Student: The target is a sulfotransferase from Nocardioides: MRCTACGSTGASSSSWCGTPAWRSRSTSTAARPTASRCTSSPGEAEPLGTDRGEAATDEVARLRARLRKHRRRENPELDYLFVVTYGRSGSTLVSGLLNAIPGYLIRGENRDALHHLFAFHATMVTESRRGLGPERKERVRQPTHPFFGIGDFPAQRSLAGIRRLVVDTVLRPEEGTRVAGFKEIRWYHPDLEEYVAWLREVFPGARFLVNTREHADVLRSKWWAEGDPDEQASNLSGIEERLLKLAVELGDAAYRVHYDEYVADPTVLRGMYDWLGEPWDEASVRATMAVRHSV

The starting minibinder is: MKTKKERIIELLEEMIANSKILDKQVKRLLKFVLENPENSKDWVESADGHLEFQHMTLSKIDYSRKKILDILYED

Backbone model:
């Protein structure tokens, strides 16, 4: 029959691409209803400057606490946080700040391991649903068919099994861990938006901290400096623009920090702690940054 | 309206273009390995970084291959 439905890629037509690498997206399903507020421009145009009242800050913290309680009922032992960035962005500094929060355990990079699990799951869903007209369904139930049994892929069981596998082997929470996750620099796949949507299915309530850095400093560092400067600048701009667009689409599930801003003035990180729902301790933050910034 | 054939041709052309980029990336790493002793201070990190750009390009090629497969099975 037809396989069109299996991809749900259809994502809306023109969303893909076209120009810098990230425009080929996307998103087969990124246009899913919940994707943050695609009403684009949320009214947060002036995020920090408007929230001056202690009453407003307290209310936000209380709302976030209620949300975490709800998520714990669905995932009784853990909340999930992923650090989303690119190479040479100074992200080990912000990961160190996170790991200084009691109950946080944010692992390092894993060489894109979870994207391989996404590829497994997505392949099986796609092939299970490919051409599901009555004739195909009957054929794949015959033991002599080359794809015998493929139509029976238990997608929900797969998501649950993958969560257990990742928690047990990659995250490896310890006694007292409340928030688990990892930092990764490999958020440049053509299916990025589908991958992130899938992460939110595997890890209900997952949040994403996007870390960026001044491009001139990134482009001078290590392997970024060893290629064609114009190509590398275009690659970096494309990756970052895509990550920032994704953060907007994720709404309250994402928060962006900028390395050069928080290194110059650690108090800009207060917004991140409010978003996390964790106490702000400026002296502790400054002390942690002084040690880890030397890297 | 583009036919299946026309859409597949466009994807194959993208794959050819990315294969040329990959060829350049592989040659760049080969040149780096030939020109630098393996005990150089940053040798491993630089080689790893070169492989990361190759991985990015390989991902694009494989994605195009998967899209062609999806088109083949459309009704």
């Amino acid at each position: 029959m037809r396989c069109t439905a299996c991809g749900s890629t259809g994502a809306s037509s023109s969303s893909w691409c076209g120009t810098p690498a990230w425009r080929s997206r996307s998103t087969s399903t990124a246009a899913r209803p919940t994707a943050s507020r695609c009403t684009s421009s949320p009214g947060e145009a002036e995020p920090l400057g408007t929230d001056r009242g202690e009453a407003a800050t307290d209310e936000v913290a209380r709302l976030r606490a209620r949300l975490r309680k709800h998520r714990r009922r669905e995932n009784p032992e853990l909340d999930y946080l992923f650090v989303v960035t690119y190479g040479r962005s100074g992200s080990t500094l912000v990961s160190g700040l996170l790991n200084a929060i009691p109950g946080y355990l944010i692992r390092g990079e894993n060489r894109d391991a979870l994207h391989h699990l996404f590829a497994f799951h997505a392949t099986m869903v796609t092939e299970s649903r490919r051409g599901l007209g009555p004739e195909r369904k009957e054929r794949v139930r015959q033991p002599t068919h080359p794809f015998f049994g493929i139509g029976d892929f238990p997608a929900q069981r797969s998501l649950a099994g993958i969560r257990r596998l990742v928690v047990d082997t990659v995250l490896r929470p310890e006694e007292g861990t409340r928030v688990a996750g990892f930092k990764e620099i490999r958020w440049y796949h053509p299916d990025l938006e589908e991958y992130v949507a899938w992460l939110r299915e595997v890890f209900p309530g997952a949040r994403f901290l996007v870390n960026t850095r001044e491009h001139a400093d990134v482009l001078r560092s290590k392997w970024w400096a060893e290629g064609d400067p114009d190509e590398q600048a275009s690659n970096l701009s494309g990756i970052e623009e895509r990550l920032l667009k994704l953060a907007v689409e994720l709404g309250d599930a994402a928060y962006r920090v900028h390395y050069d801003e928080y290194v110059a003035d650690p108090t800009v990180l207060r917004g991140m702690y409010d978003w996390l729902g964790e106490p702000w301790d400026e002296a502790s933050v400054r002390a942690t940054m002084a040690v880890r910034h030397s890297v | 309206m583009k036919t299946k054939k026309e859409r597949i041709i466009e994807l194959l052309e993208e794959m050819i273009a990315n294969s040329k980029i990959l060829d350049k990336q592989v040659k760049r790493l080969l040149k780096f390995v030939l020109e630098n002793p393996e005990n150089s201070k940053d040798w491993v990190e630089s080689a790893d970084g070169h492989l990361e750009f190759q991985h990015m390009t390989l991902s694009k090629i494989d994605y195009s291959r998967k899209k062609i497969l999806d088109i083949l099975y459309e009704d």

Tutor: Every structure and binding effect here is a computer prediction rather than a measurement.

Student: The first mutant carries E45I, D48N, H50N and Y73F, all in binder helix 2. E45 forms salt bridges with target R88 and K222 and rests against W223. D48 pairs with target R111, H50 hydrogen-bonds to target E226, and Y73 lies against target R130. After these mutations, how well does it bind?

Tutor: Less well than before, the prediction says, and it has no reliable placement on the target. Removing two acids that face positive residues is a plausible cause. The starting design remains the template, the best design so far, on which each mutant is built.

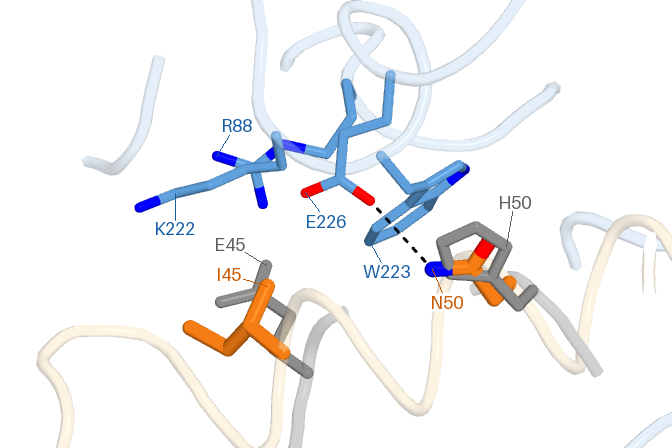
E45I and H50N, with old side chains in gray, new ones in orange, and target R88, K222, W223 and E226 in blue. These views use one predicted model apiece and draw its polar contacts as dashes; the discussion ignores those that don't recur across predictions.

Student: In helix 2, G49 grazes target W223, M56 rests on target Y188, K60 brushes target P190, and D70 pairs with target R130. Evaluate G49A, M56N, K60Q and D70Q: better binder, worse binder, or equivalent?

Tutor: A far worse binder is predicted, with no dependable pose. Losing both a hydrophobic contact and a salt bridge may be responsible.

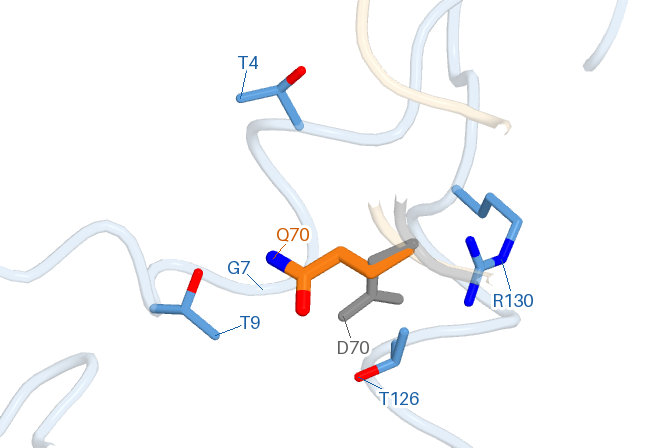
D70Q, overlaid on the template's pose, with target T126 and R130.

Student: Binder loop residue D42 forms a salt bridge with target K222, while F53 in helix 2 nestles against target W223, W224 and Q232. Do D42Y and F53Q compromise recognition of the target?

Tutor: Yes, predicted recognition is severely compromised, and the new contacts are uncertain. Glutamine is probably a poor substitute for a phenyl ring beside two tryptophans, and tyrosine cannot supply aspartate's charge.

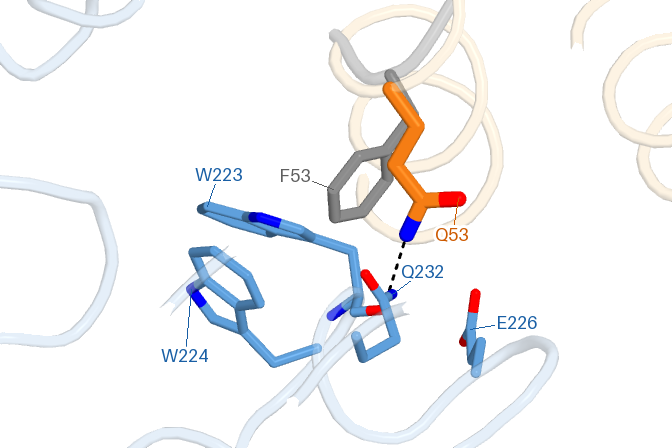
F53Q with target W223, W224 and Q232.

Student: In helix 2, H55 leans on target Y188, and K60 just reaches target P190. After H55F and K60P, how well does this binder bind?

Tutor: It is expected to bind less well, and no convincing complex emerges. Proline lacks the backbone NH that a helix uses for hydrogen bonding, so it may distort helix 2, although H55F could contribute too.

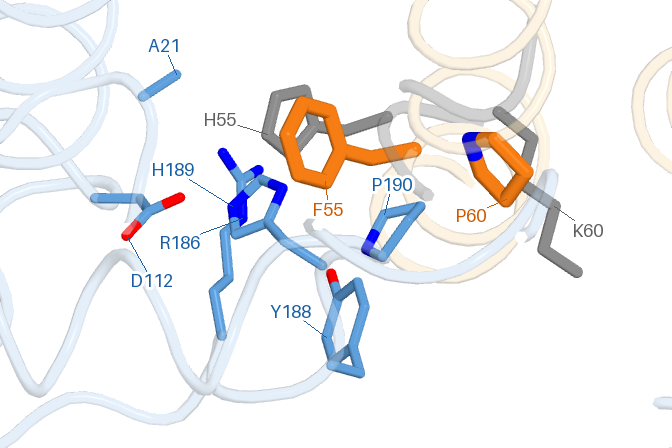
H55F and K60P with target Y188, H189 and P190.

Student: Also in helix 2, E45 bridges target R88 and K222, and Y63 lies against target P190 and D191. Do E45A and Y63F make a better, worse or equivalent binder?

Tutor: A worse one, by prediction. F63 keeps the same partners, but A45 only skims target W223. The binder shifts, bringing H55 against target R186 and letting S59 hydrogen-bond to target H189. These gains apparently cannot offset the lost salt bridges.

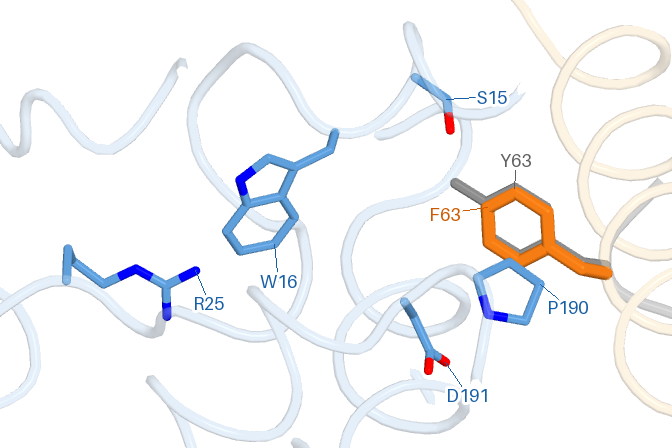
Y63F with target P190 and D191.

Student: K24 in helix 1 grazes target E231. Binder E52 pairs with target R186 and hydrogen-bonds to Y188, while binder F53 and M56 meet the target's tryptophans and Y188, respectively. Do K24R, E52N, F53M and M56Y compromise recognition?

Tutor: Yes, modelled recognition suffers greatly, and there is no trustworthy pose to inspect. Losing a charge and reshaping two hydrophobic side chains may spoil the fit at the middle of helix 2.

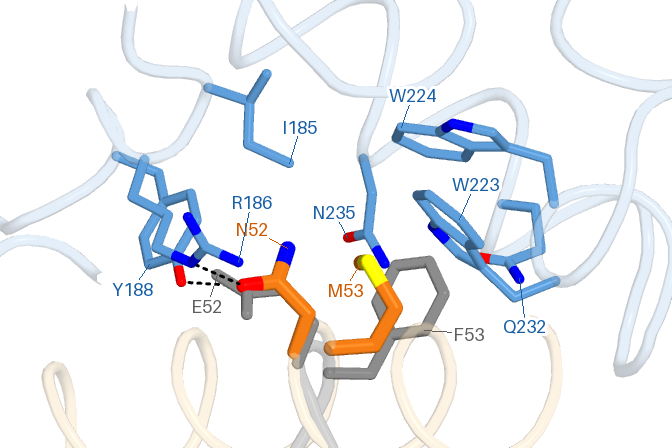
F53M and E52N with target R186, Y188, W223 and W224.

Student: Binder F53 sits against the target's tryptophan pair, whereas E74, in the binder's tail, has no lasting contact. After F53S and E74F, how well does it bind?

Tutor: The prediction is weaker binding. S53 scarcely reaches target W223 and Q232, while F74 settles against target T126, R129 and R130. As the binder shifts, H55 trades target Y188 for R186, M56 meets target N235, and S59 hydrogen-bonds to target H189. A ring at the edge seemingly cannot replace the central one.

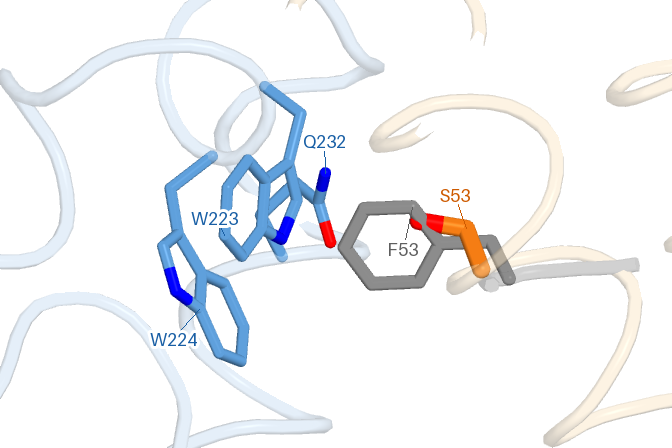
F53S with target W223, W224 and Q232.

Student: I21 in helix 1 has no consistent partner, and H55 in helix 2 rests on target Y188. Evaluate I21Y with H55N: better, worse or equivalent?

Tutor: A better binder is predicted. Y21 lies against target E231 and hydrogen-bonds to it, and N55 hydrogen-bonds to target Y188. In the shifted pose, binder E52 also presses against Y188, and S59 hydrogen-bonds to target H189. The added polar contacts probably help, though neither mutation can take sole credit. Both enter the template.

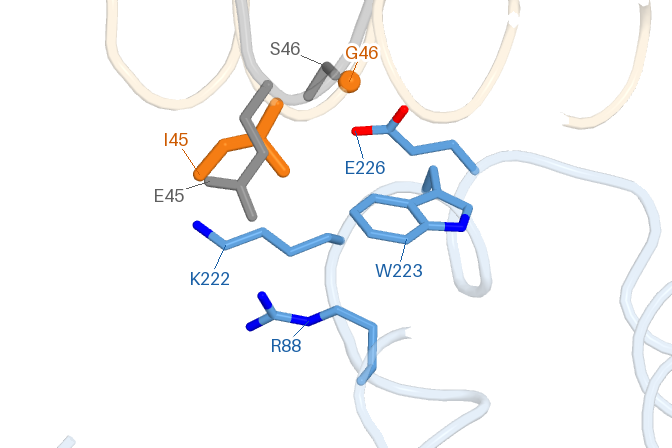
E45I and S46G belong to the preceding mutant.

Student: Before I21Y and H55N are adopted, one mutant comes between F53S with E74F and that pair, so it is still built on the starting design. R28 in helix 1 touches target G227. In helix 2, E45 bridges target R88 and K222, S46 hydrogen-bonds to target E226, and K60 brushes target P190. Do R28D, E45I, S46G and K60L compromise recognition?

Tutor: Yes, predicted recognition is far poorer than the starting design's, with no reliable pose. Isoleucine cannot form E45's salt bridges, and glycine may loosen the helix. None of these is carried forward, so from here the template is the starting design with I21Y and H55N.

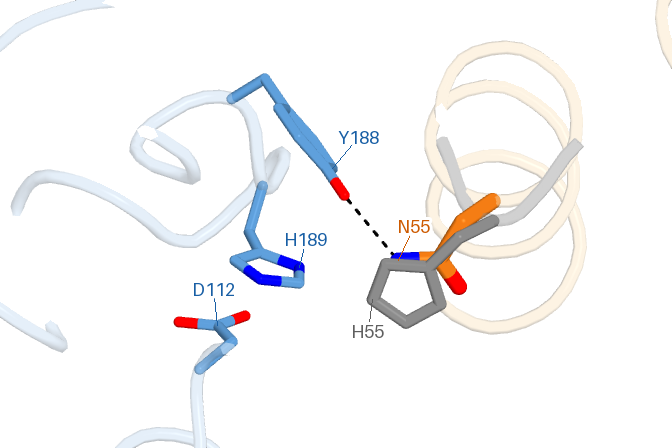
H55N with target Y188 and H189.

Student: Near the end of helix 2, L69 lies against target R130 and makes a backbone hydrogen bond to it. After L69R, how well does the binder bind?

Tutor: Better than before, according to the prediction. R69 makes the same contacts and puts a positive charge near another, so the contacts do not explain the gain. L69R joins the template.

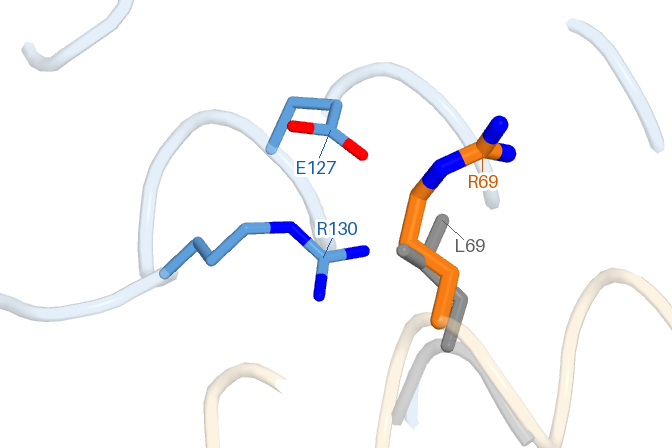
L69R with target E127 and R130.

Student: In this template, K24 forms a salt bridge with target E231, F53 meets the target's tryptophans, M56 touches target Y188 and I239, and R69 contacts target R130. Evaluate K24Y, F53W, M56L and R69L: better, worse or equivalent?

Tutor: Far worse, as computed. Y24 loses the salt bridge, L56 loses target I239, and L69 undoes a favorable mutation. The pose shifts, with W53 additionally reaching target N235 and I239, and Y63 meeting target W16. The larger ring may displace the helix, but its effect cannot be separated from those losses.

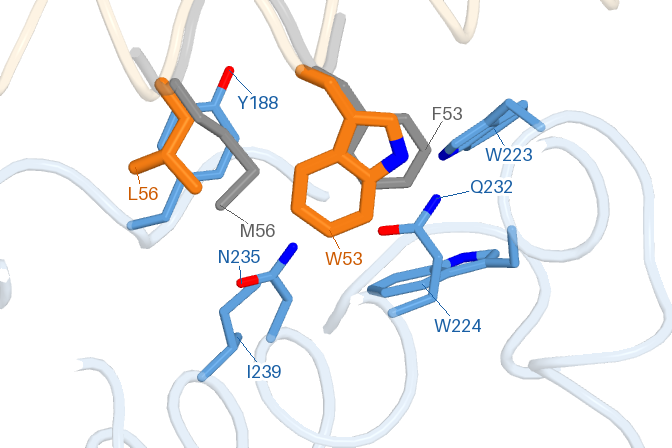
F53W and M56L with target Y188, W223, W224, N235 and I239.

Student: In helix 2, D48 and D70 form salt bridges with target R111 and R130, respectively. Do D48Q and D70W compromise recognition?

Tutor: Yes, it is predicted to be badly compromised. Q48 has no stable contact, and although W70 lies against target R130, binder R69 loses its hold there. Both target arginines seem to prefer an acidic partner.

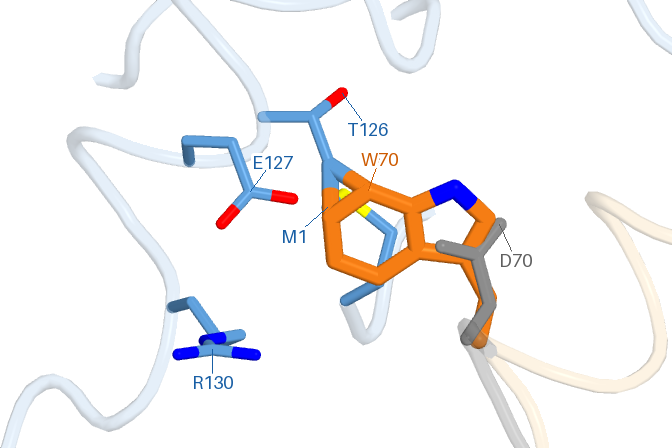
D70W with target T126, E127 and R130.

Student: S64 in helix 2 makes no sustained contact with the target. After S64D, how well does this binder bind?

Tutor: It is expected to bind about as well as before. D64 finds no partner either, which probably explains why the charge matters little. The template keeps serine.

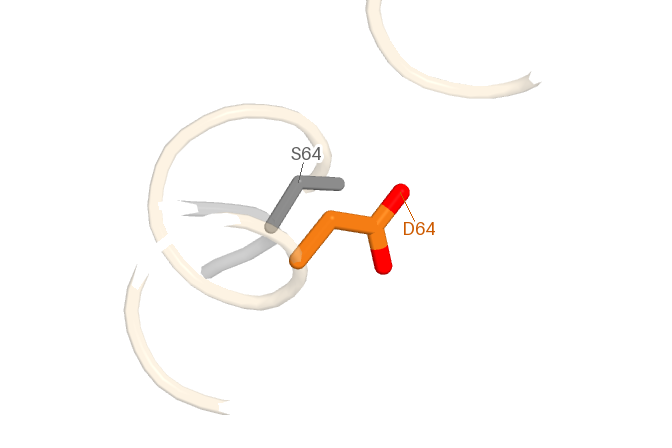
S64D, with no target residue near enough to be drawn.

Student: In helix 2, S46 and H50 hydrogen-bond to target E226, E52 engages target R186 and Y188, and Q54 has no regular partner. Evaluate S46M, H50Q, E52D and Q54M: better, worse or equivalent?

Tutor: A far better binder is predicted. In a shifted pose, M46 lies along target K222 and E226, while Q50 only brushes target W223 and E226. D52 keeps the salt bridge to target R186 but releases Y188, and M54 has no steady contact. Methionine's packing and the shorter acid may let the helix sit more comfortably, though the individual effects are unknown. All four enter the template.

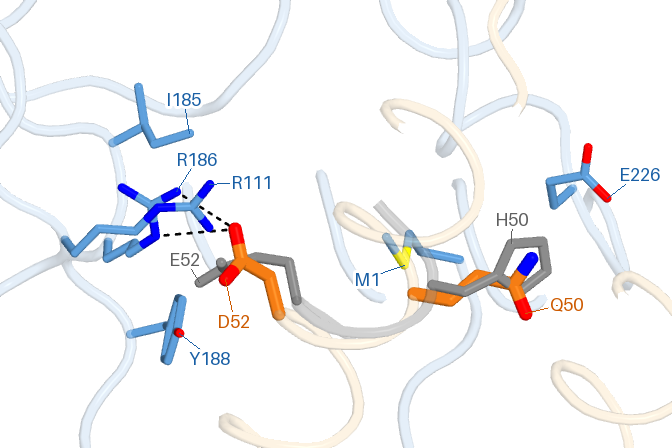
E52D and H50Q with target R186, Y188 and E226.

Student: Which design is best overall?

Tutor: That last mutant, which is predicted to bind far better than the start. It carries I21Y, S46M, H50Q, E52D, Q54M, H55N and L69R: MKTKKERIIELLEEMIANSKYLDKQVKRLLKFVLENPENSKDWVEMADGQLDFMNMTLSKIDYSRKKIRDILYED

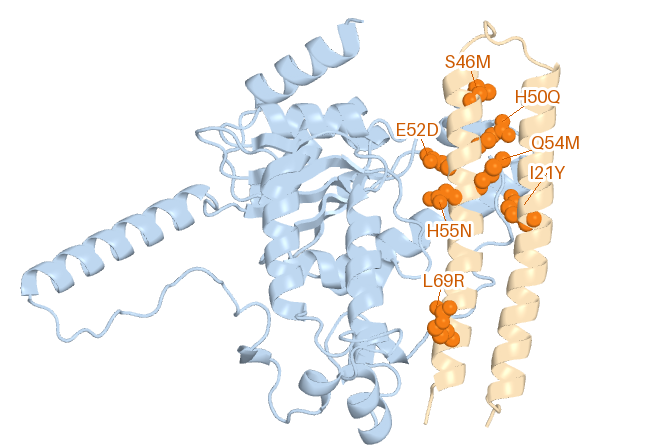
The final complex, with the target in pale blue, the binder in pale orange, and side chains that differ from the start as orange spheres.

Student: What does this target want from a binder?

Tutor: The predictions favor acids facing its positive residues: binder D42 and E45 at target K222, E45 also at target R88, D48 at target R111, D52 at target R186, and D70 at target R130. Among these acids they favor hydrophobic packing, with F53 on target W223 and W224, M56 on target Y188 and I239, Y63 on target P190, and M46 along target K222 and E226.

They also favor hydrogen bonds from binder N55 and S59 to target Y188 and H189, binder Y21, K24 and R28 around target E231, and arginine at binder position 69.

They disfavor neutralizing those acids, replacing binder F53 or M56, and putting proline in helix 2. Most mutations come in groups, so these lessons about individual positions remain inferences.